# Tuning a helical minibinder against a GntR family regulator

The target is a GntR family transcriptional regulator from Actinomycetes, or possibly one domain of it.

Target sequence: MIDYRIDRGSGVPAYVQIIEQTERALRMGTLRVGDKLPTAREVVAATAINPNTVLRAYRDLEQAGLVELRRGLGTFVTRSLARPGSEDDSPLRQEVTGWVARARTAGLERADVLALVTAVLDAHDNEQDSGIPGDRDRKKEEDA

The starting design is a minibinder of 69 residues: SEEEYQRQYDVAYQMLYYKIRDEAKEELEAAGLSKGIAGSEALDALTDRRMAEQWPDALERFEAWAASQ

Predicted starting complex, target first:
């Protein structure tokens, strides 16, 4: 069963943290179709957050089509977000694991790692657009 | 069993929460009060208040149903 962890100092609302941790687990394949989510009571016991905050997150996940409340039974995963490159045994997962270990040893904190990965992704996306002749500034005006 | 009762209780609470939240969201959208951080906070506050108002009666009905099983 997934273990939610809430960082009250992060500035991120608790229900957003629940959604993000759920989506991450779905992408990593650690939470799979048919798995049951903890009840709001169980999450409260682990995190001391308001049960209604948990249920807000679960409603948003259900509206996104990722989970479903089954009457009398609880909330169950209905869709996976797993991709071949992000599964536990993938070569890319192994490369990122090694990189993260080195980054942490070098003193990068979570926020630093996230910012760096975002910047590299942004640079990669811009590189994909650089092949359009005469359009070096077109990105600021419109997309076709 | 105690575990079954607790599961049914938790699911009953969650079902009422969903109903109340959906209704509150529709009201706020119709009033033009559903957008941004302020709209999100208003929805949470309204849902929480209505849960507190309605759960005691819903719990009574749940307990009567559970006792009849």
């Amino acid at each position: 069963m997934i273990d939610y962890r809430i960082d009250r100092g992060s500035g991120v609302p608790a229900y957003v943290q629940i959604i993000e941790q759920t989506e991450r687990a779905l992408r990593m394949g650690t939470l799979r179709v048919g798995d049951k989510l903890p009840t709001a009571r169980e999450v409260v016991a682990a995190t001391a957050i308001n049960p209604n905050t948990v249920l807000r997150a679960y409603r948003d996940l259900e509206q996104a089509g990722l989970v479903e409340l089954r009457r009398g039974l609880g909330t169950f995963v209905t869709r996976s977000l797993a991709r071949p490159g992000s599964e536990d045994d993938s070569p890319l997962r192994q490369e990122v694991t090694g990189w993260v270990a080195r980054a942490r040893t070098a003193g990068l904190e979570r926020a630093d790692v996230l910012a760096l990965v975002t910047a590299v992704l942004d640079a990669h996306d811009n590189e994909q657009d650089s092949g359009i002749p005469g359009d070096r500034d077109r990105k600021k005006e419109e997309d076709a | 069993s105690e575990e079954e009762y607790q599961r049914q209780y938790d699911v009953a609470y969650q079902m009422l929460y969903y109903k109340i939240r959906d209704e509150a969201k529709e009201e706020l959208e119709a009033a033009g009060l559903s957008k941004g951080i302020a709209g999100s906070e208003a929805l949470d506050a309204l849902t929480d208040r209505r849960m507190a108002e309605q759960w005691p009666d819903a719990l009574e009905r749940f307990e009567a149903w559970a006792a009849s099983q």

The site is rich in arginine. Target helices supply Arg41, Asn52, Leu55, Arg56 and Arg59, strands add Leu69 and Thr75, and loops bring in Thr39, Arg71 and Gly72. The binder lays helix 1 across this surface, while helix 2 approaches the target's Asn52 and Arg56.

All structures and binding outcomes here are computer predictions, not measurements. Each trial makes one change to the parent sequence, meaning the best design so far.

## Around the target's Asn52, Arg59 and Arg41

The first trial is D48N. Asp48, on binder helix 2, hydrogen bonds to the target's Asn52. The variant is one to drop, as it is predicted to bind far worse, and the model cannot place it confidently on the target. Asparagine has nearly the same shape and can still hydrogen bond, so the loss suggests that the negative charge matters, or that this spot needs both of aspartate's accepting oxygens.

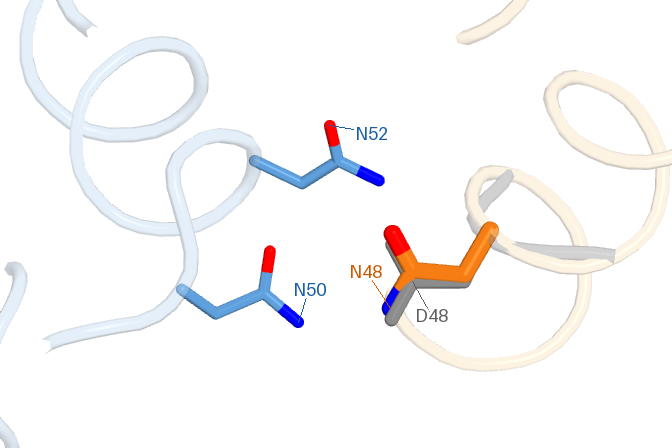
D48N, overlaid on the parent's pose near target Asn50 and Asn52, with the old side chain in gray, the new one in orange and target residues in blue. Each close-up shows one of several predicted models, with close polar atoms joined by dashes; the text follows the consensus of the predictions, so the two can differ.

Y18N changes a helix 1 tyrosine that lies against the target's Arg59 and Leu69. Relative to the parent sequence, predicted binding deteriorates sharply, and no reliable arrangement of the two chains emerges. A broad ring can cover both a leucine and the long stem of an arginine. Small, polar asparagine probably does neither.

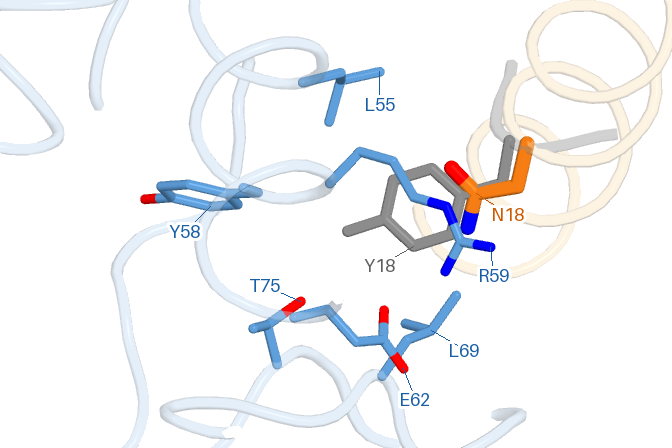
Y18N, overlaid on the parent's pose, with target Leu55, Arg59, Glu62 and Leu69.

Next comes D10Y. Asp10, also on helix 1, touches the target's Thr39 and Arg41, hydrogen bonding to the first and forming a salt bridge with the second. In the model, the change seems to disfavor complex formation strongly, leaving the binder's position uncertain. Tyrosine gives up the charge and adds considerable bulk, and either could be responsible.

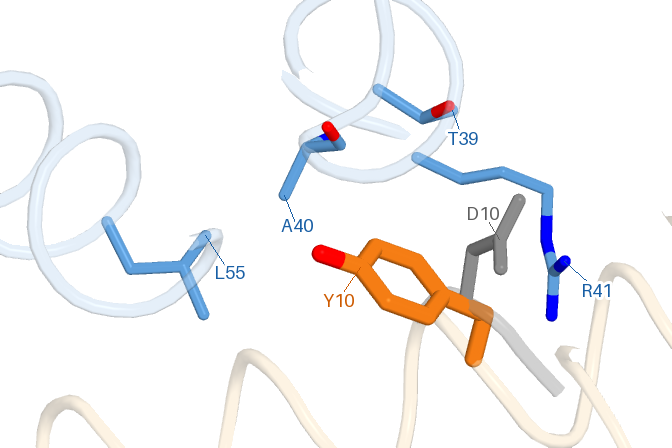
D10Y, overlaid on the parent's pose beside target Thr39, Ala40 and Arg41.

D22Y replaces another helix 1 aspartate, the one that forms a salt bridge with the target's Arg59. This variant is discarded, with much weaker predicted binding and no dependable pose. Aromatic rings can stack on arginine, but here that possibility appears to be a poor substitute for an opposite charge.

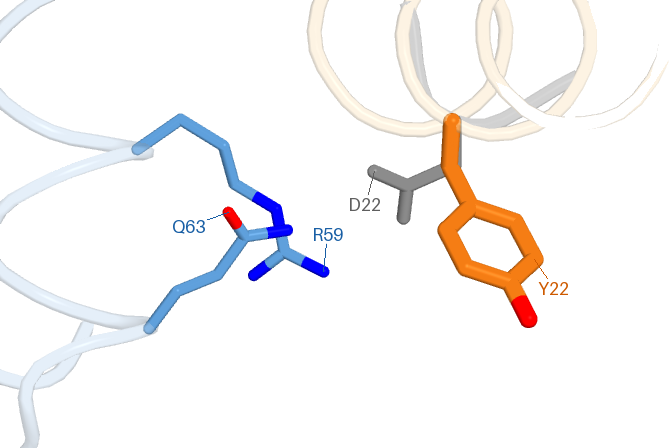
D22Y, overlaid on the parent's pose near target Arg59 and Gln63.

D10H returns to the binder aspartate beside the target's Thr39 and Arg41. Predicted binding falls far below the parent's, and the complex is again poorly defined. Histidine is smaller than tyrosine and can donate or accept hydrogen bonds, yet that is not enough. Neither ring ordinarily carries a negative charge, which makes the missing salt bridge a plausible common cause.

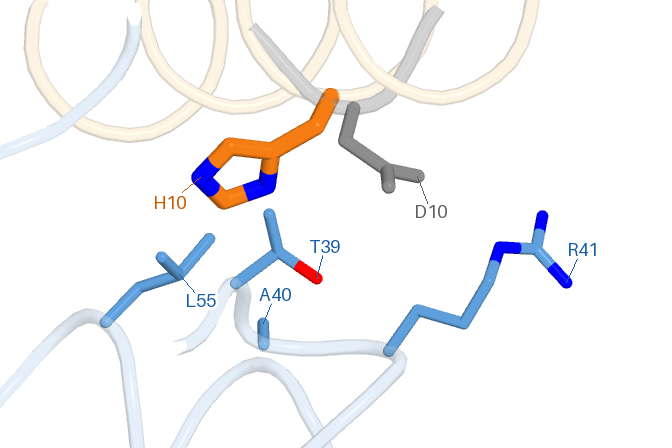
D10H, overlaid on the parent's pose beside target Thr39, Ala40 and Arg41.

## Near the target's Arg56 and Gly72

S40D changes a serine on binder helix 2 that hydrogen bonds to the target's Arg56. The change seems to favor complex formation in the model, and it joins the parent sequence. Asp40 only grazes Arg56, so direct contacts do not explain the gain. One possibility is that extra negative charge near an arginine-rich surface helps even without a steady salt bridge.

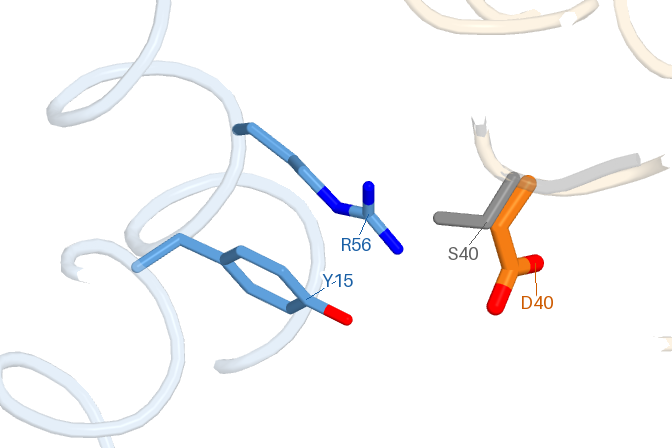
S40D, with target Tyr15 and Arg56.

R7F acts near the beginning of helix 1. In the current parent, the binder's Arg7 hydrogen bonds to the backbone of the target's Gly72. The variant is dropped, since it is expected to bind far worse and has no trustworthy pose. A phenylalanine side chain cannot hydrogen bond to the backbone, and its rigid ring may fit poorly along this loop.

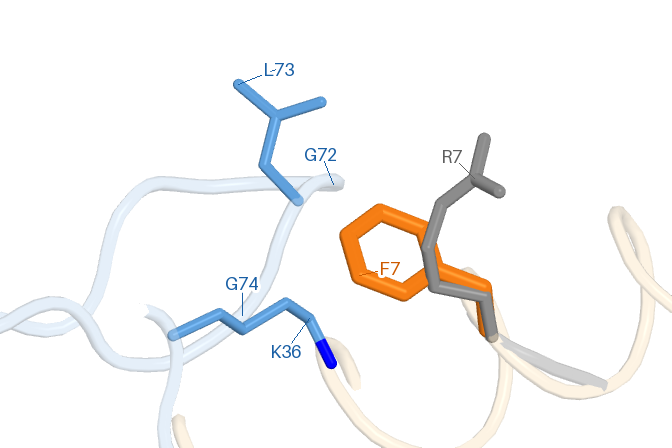
R7F, overlaid on the parent's pose beside target Gly72, Leu73 and Gly74.

Y17L tests the middle of helix 1, where the binder's Tyr17 rests against the target's Asn52, Leu55 and Arg56 and hydrogen bonds to the Asn52 backbone. Computed binding deteriorates steeply, and the model does not settle on a convincing complex. Leucine is hydrophobic, but it probably lacks the reach and flat face needed to span these residues. It also has no hydroxyl.

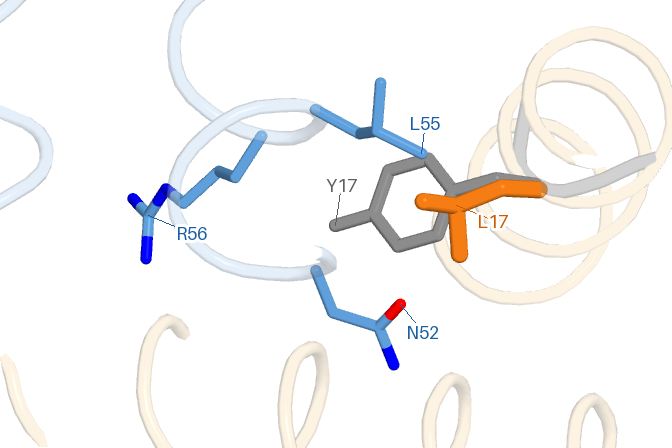
Y17L, overlaid on the parent's pose, with target Asn52, Leu55 and Arg56.

## The Arg41 side of the site

Y9K changes a helix 1 tyrosine that has no consistent contact with the target. The model suggests that the change heavily disfavors complex formation, and it offers no clear placement for the variant. No lost contact accounts for this. The tyrosine may support the binder's own fold, or a positive lysine may be unwelcome near the target's Arg41.

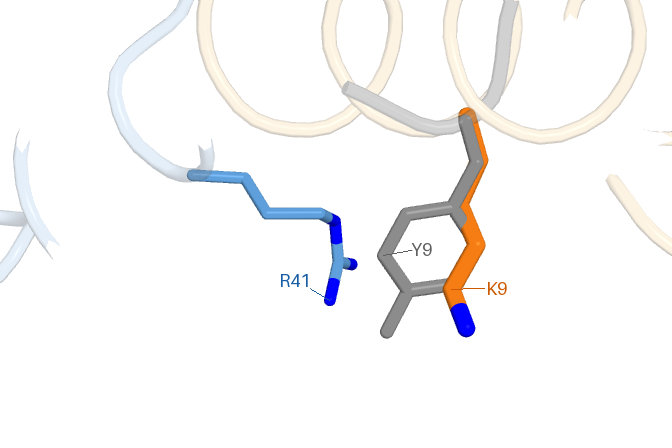
Y9K, overlaid on the parent's pose near target Arg41.

Q6L sits about one helical turn earlier, where the binder's Gln6 leans on the target's Arg41. This variant is a keeper, predicted to bind far better, so the parent sequence now carries both S40D and Q6L. Leu6 touches the same arginine, and the contacts alone do not reveal why the gain is so large. Arginine has a hydrocarbon stem beneath its charged tip, and leucine may cover that stem better than polar glutamine does.

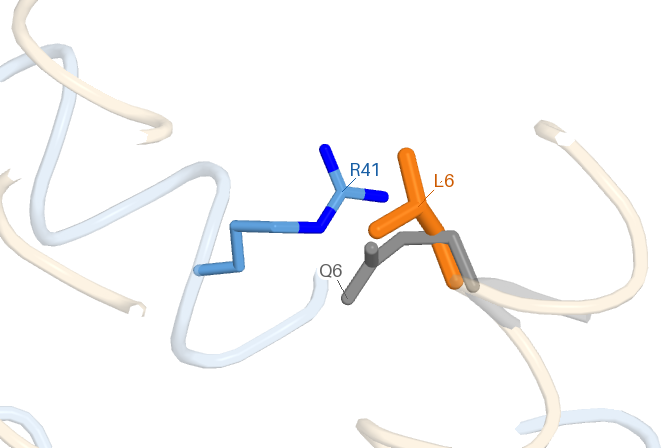
Q6L, next to target Arg41.

## The Asn52 and Leu55 patch

D48N is now tried on the updated parent, in which the binder's Asp48 still hydrogen bonds to the target's Asn52. Predicted binding again deteriorates severely, with no reliable pose. Seeing the same result in two backgrounds strengthens the inference that this position needs the carboxylate, and that gains elsewhere do not make up for its removal.

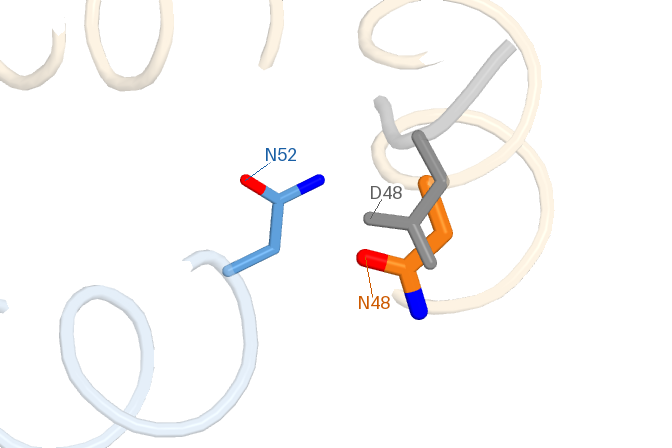
D48N in the updated sequence, overlaid on the parent's pose beside target Asn52.

Y13W changes a helix 1 tyrosine that hydrogen bonds to the target's Asn52 and nestles against its Leu55. The change seems to work strongly against complex formation in the model. Trp13 makes only faint contact with either residue, and the hydrogen bond is gone. The larger ring apparently cannot reproduce tyrosine's fit or put a polar group where the hydroxyl sat.

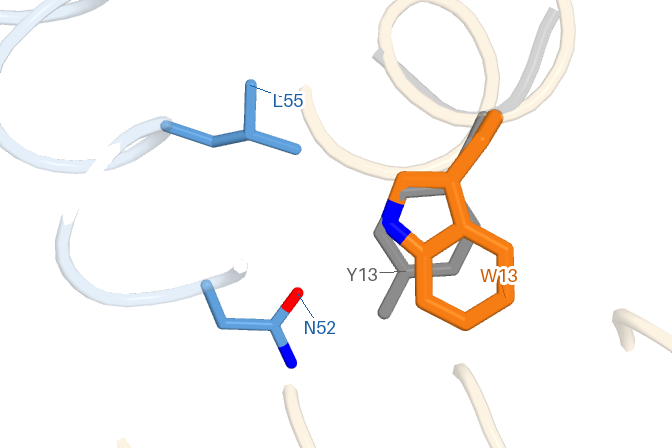
Y13W, with target Asn52 and Leu55.

## Facing the arginines of the target's helices

D10N revisits the binder's Asp10, with its hydrogen bond to the target's Thr39 and salt bridge to Arg41. The variant is set aside, as it is predicted to bind far worse. Asn10 still touches Thr39 but makes neither polar interaction, and the binder's Leu6 loses contact with Arg41 as well. Because asparagine is about the size of aspartate, bulk alone cannot explain the results at this position. The shared feature of Tyr, His and Asn is the missing negative charge, which may hold Arg41 where Leu6 can reach it.

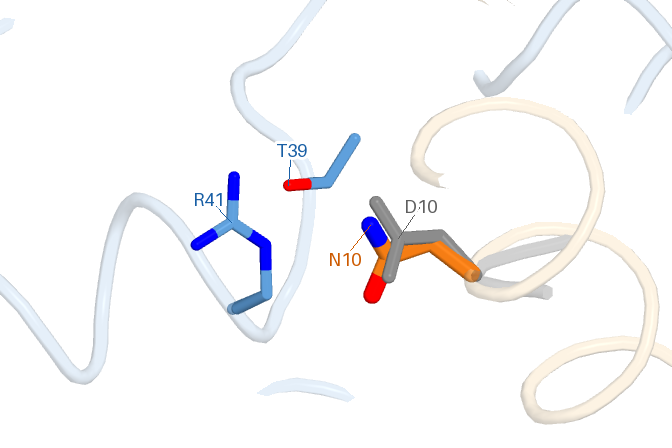
D10N, beside target Thr39 and Arg41.

R21E reverses a charge on helix 1. The binder's Arg21 lies against the target's Arg56, bringing two positive groups close together. Relative to the parent sequence, predicted binding deteriorates, and Arg21 stays. Glu21 touches the target's Arg59 instead and forms no salt bridge with either arginine. The original packing against Arg56 may be worth more than the repulsion costs, so nearby like charges are not automatically a defect.

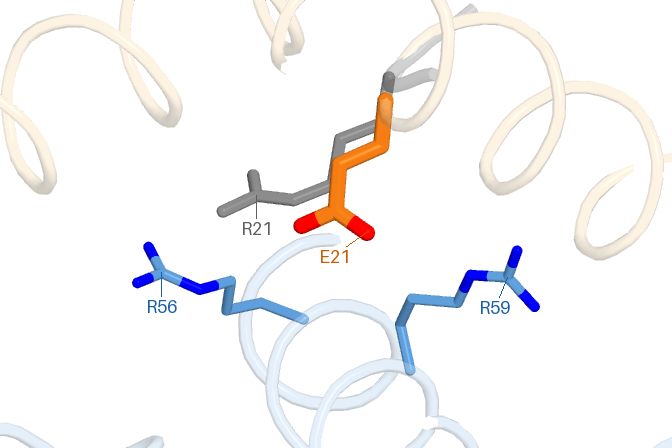
R21E, with target Arg56 and Arg59.

F62I moves to binder helix 3, where Phe62 in the current parent contacts the target's Ala40, Arg41 and Pro51. The change seems to disfavor the modelled complex and is not kept. Ile62 has no lasting contact with the target, probably because it is too short to reach as the ring does. Other contacts shift too: the binder's Tyr13 picks up Pro51, while its Asp10 loses the hydrogen bond to Thr39 and its Val11 leaves Arg71.

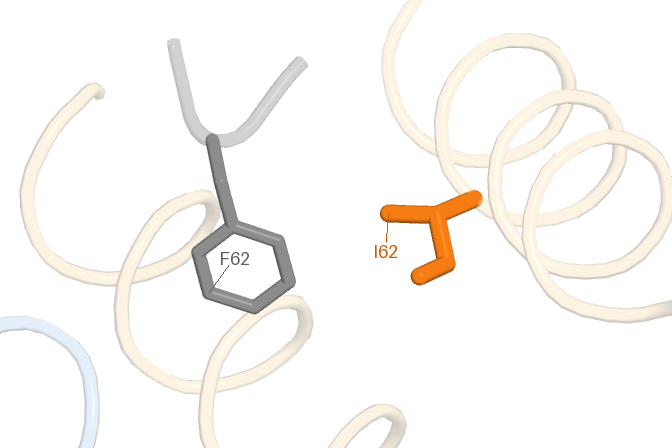
F62I, with the parent binder overlaid on the variant's pose and no target residue close enough to be drawn.

## Along helix 1, from the Gly72 loop to Arg56

Q8A trims a binder glutamine that, in the current parent, only brushes the target's Gly72. The variant is dropped, with far weaker predicted binding. Ala8 makes no regular contact with the target, but losing so light a touch hardly explains so large an effect. Gln8 hydrogen bonds to the Gly72 backbone in the starting design, so even an intermittent polar contact with this loop may matter.

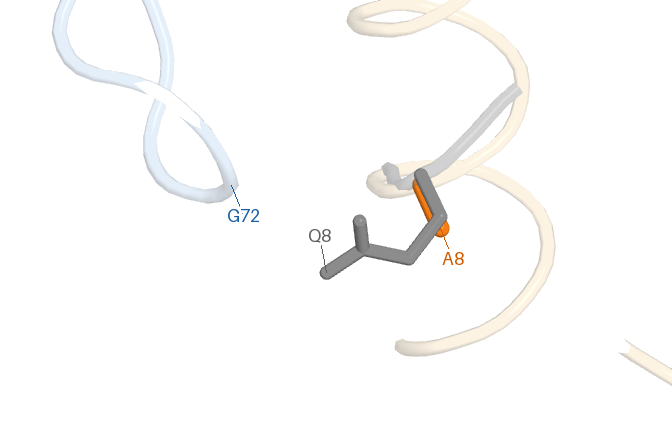
Q8A, near target Gly72.

V11E changes a binder valine that sits against the target's Arg71 and Gly72. Predicted binding improves, and the change enters the parent sequence. Glu11 keeps the Arg71 contact and adds a hydrogen bond to the Gly72 backbone. Its longer, acidic side chain probably suits this positively charged loop, although no salt bridge appears. Elsewhere, the binder's Phe62 gains contact with the target's Val44, while hydrogen bonds from binder Arg7, Asp10 and Tyr18 to target Gly72, Thr39 and Glu62, respectively, disappear. The gain may therefore reflect a wider resettling of the interface.

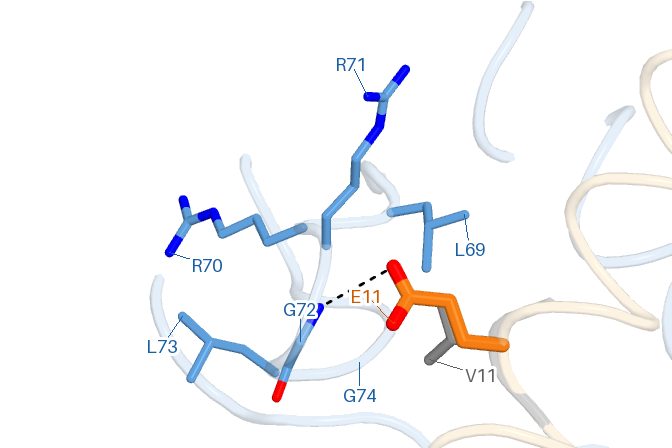
V11E, beside target Leu69, Arg71, Gly72 and Leu73.

Y17K changes the binder tyrosine that still spans the target's Asn52, Leu55 and Arg56. The change seems to disfavor the predicted complex strongly, and the variant has no well-defined position on the target. Lysine would bring a positive charge close to Arg56, but neutral leucine also fares badly here. Loss of the tyrosine's broad ring is the simpler explanation for both.

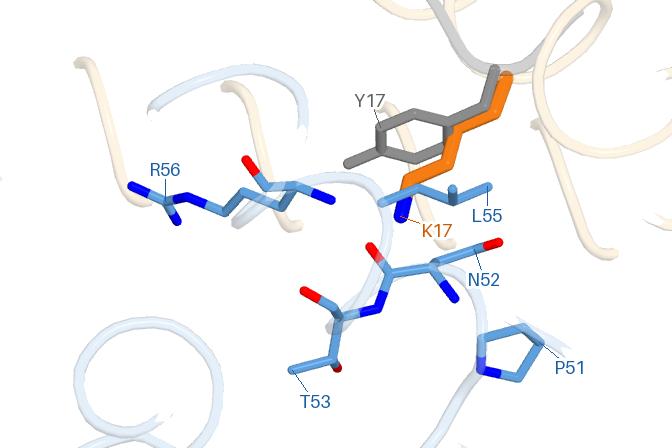
Y17K, overlaid on the parent's pose, with target Asn52, Leu55 and Arg56.

## The resulting design and the target's preferences

The best design overall carries S40D, Q6L and V11E. It is predicted to bind far better than the starting design, and its interface is modelled with confidence.

Final sequence: SEEEYLRQYDEAYQMLYYKIRDEAKEELEAAGLSKGIAGDEALDALTDRRMAEQWPDALERFEAWAASQ

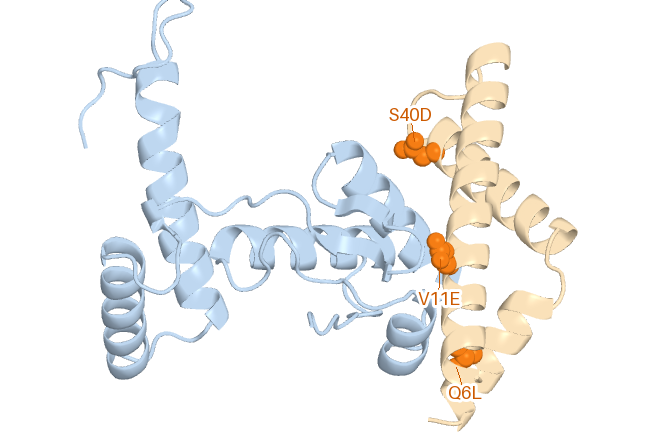
The whole final complex, with the target in pale blue, the binder in pale orange and the side chains that differ from the start as orange spheres.

The predictions favor a binder that meets this site with well-placed acids. Aspartate is preferred at binder position 10 opposite the target's Arg41, at 22 opposite Arg59 and at 48 opposite Asn52. Glutamate at 11 suits the Arg71 and Gly72 loop, and aspartate at 40 helps despite making no firm contact. The binder's Asp44 also pairs with Arg56, though it is untested.

They also favor packing of a particular shape. Binder tyrosines at 13, 17 and 18 cover the target surface from Asn52 through Leu55 to Arg59 and Leu69, with the untested Gln14 hydrogen bonding to Thr75 alongside. Leucine at 6 and phenylalanine at 62 both press against the target's Arg41.

The changes to avoid, on these predictions, are neutralizing the key aspartates, even with asparagine, and swapping the interface aromatics for smaller, aliphatic or bulkier side chains. Charge matching has limits, since arginine is preferred over glutamate at binder position 21. Residues with few visible contacts also deserve caution: the binder's Arg7, Gln8 and Tyr9 look peripheral, yet the replacement tried at each carries a large predicted cost.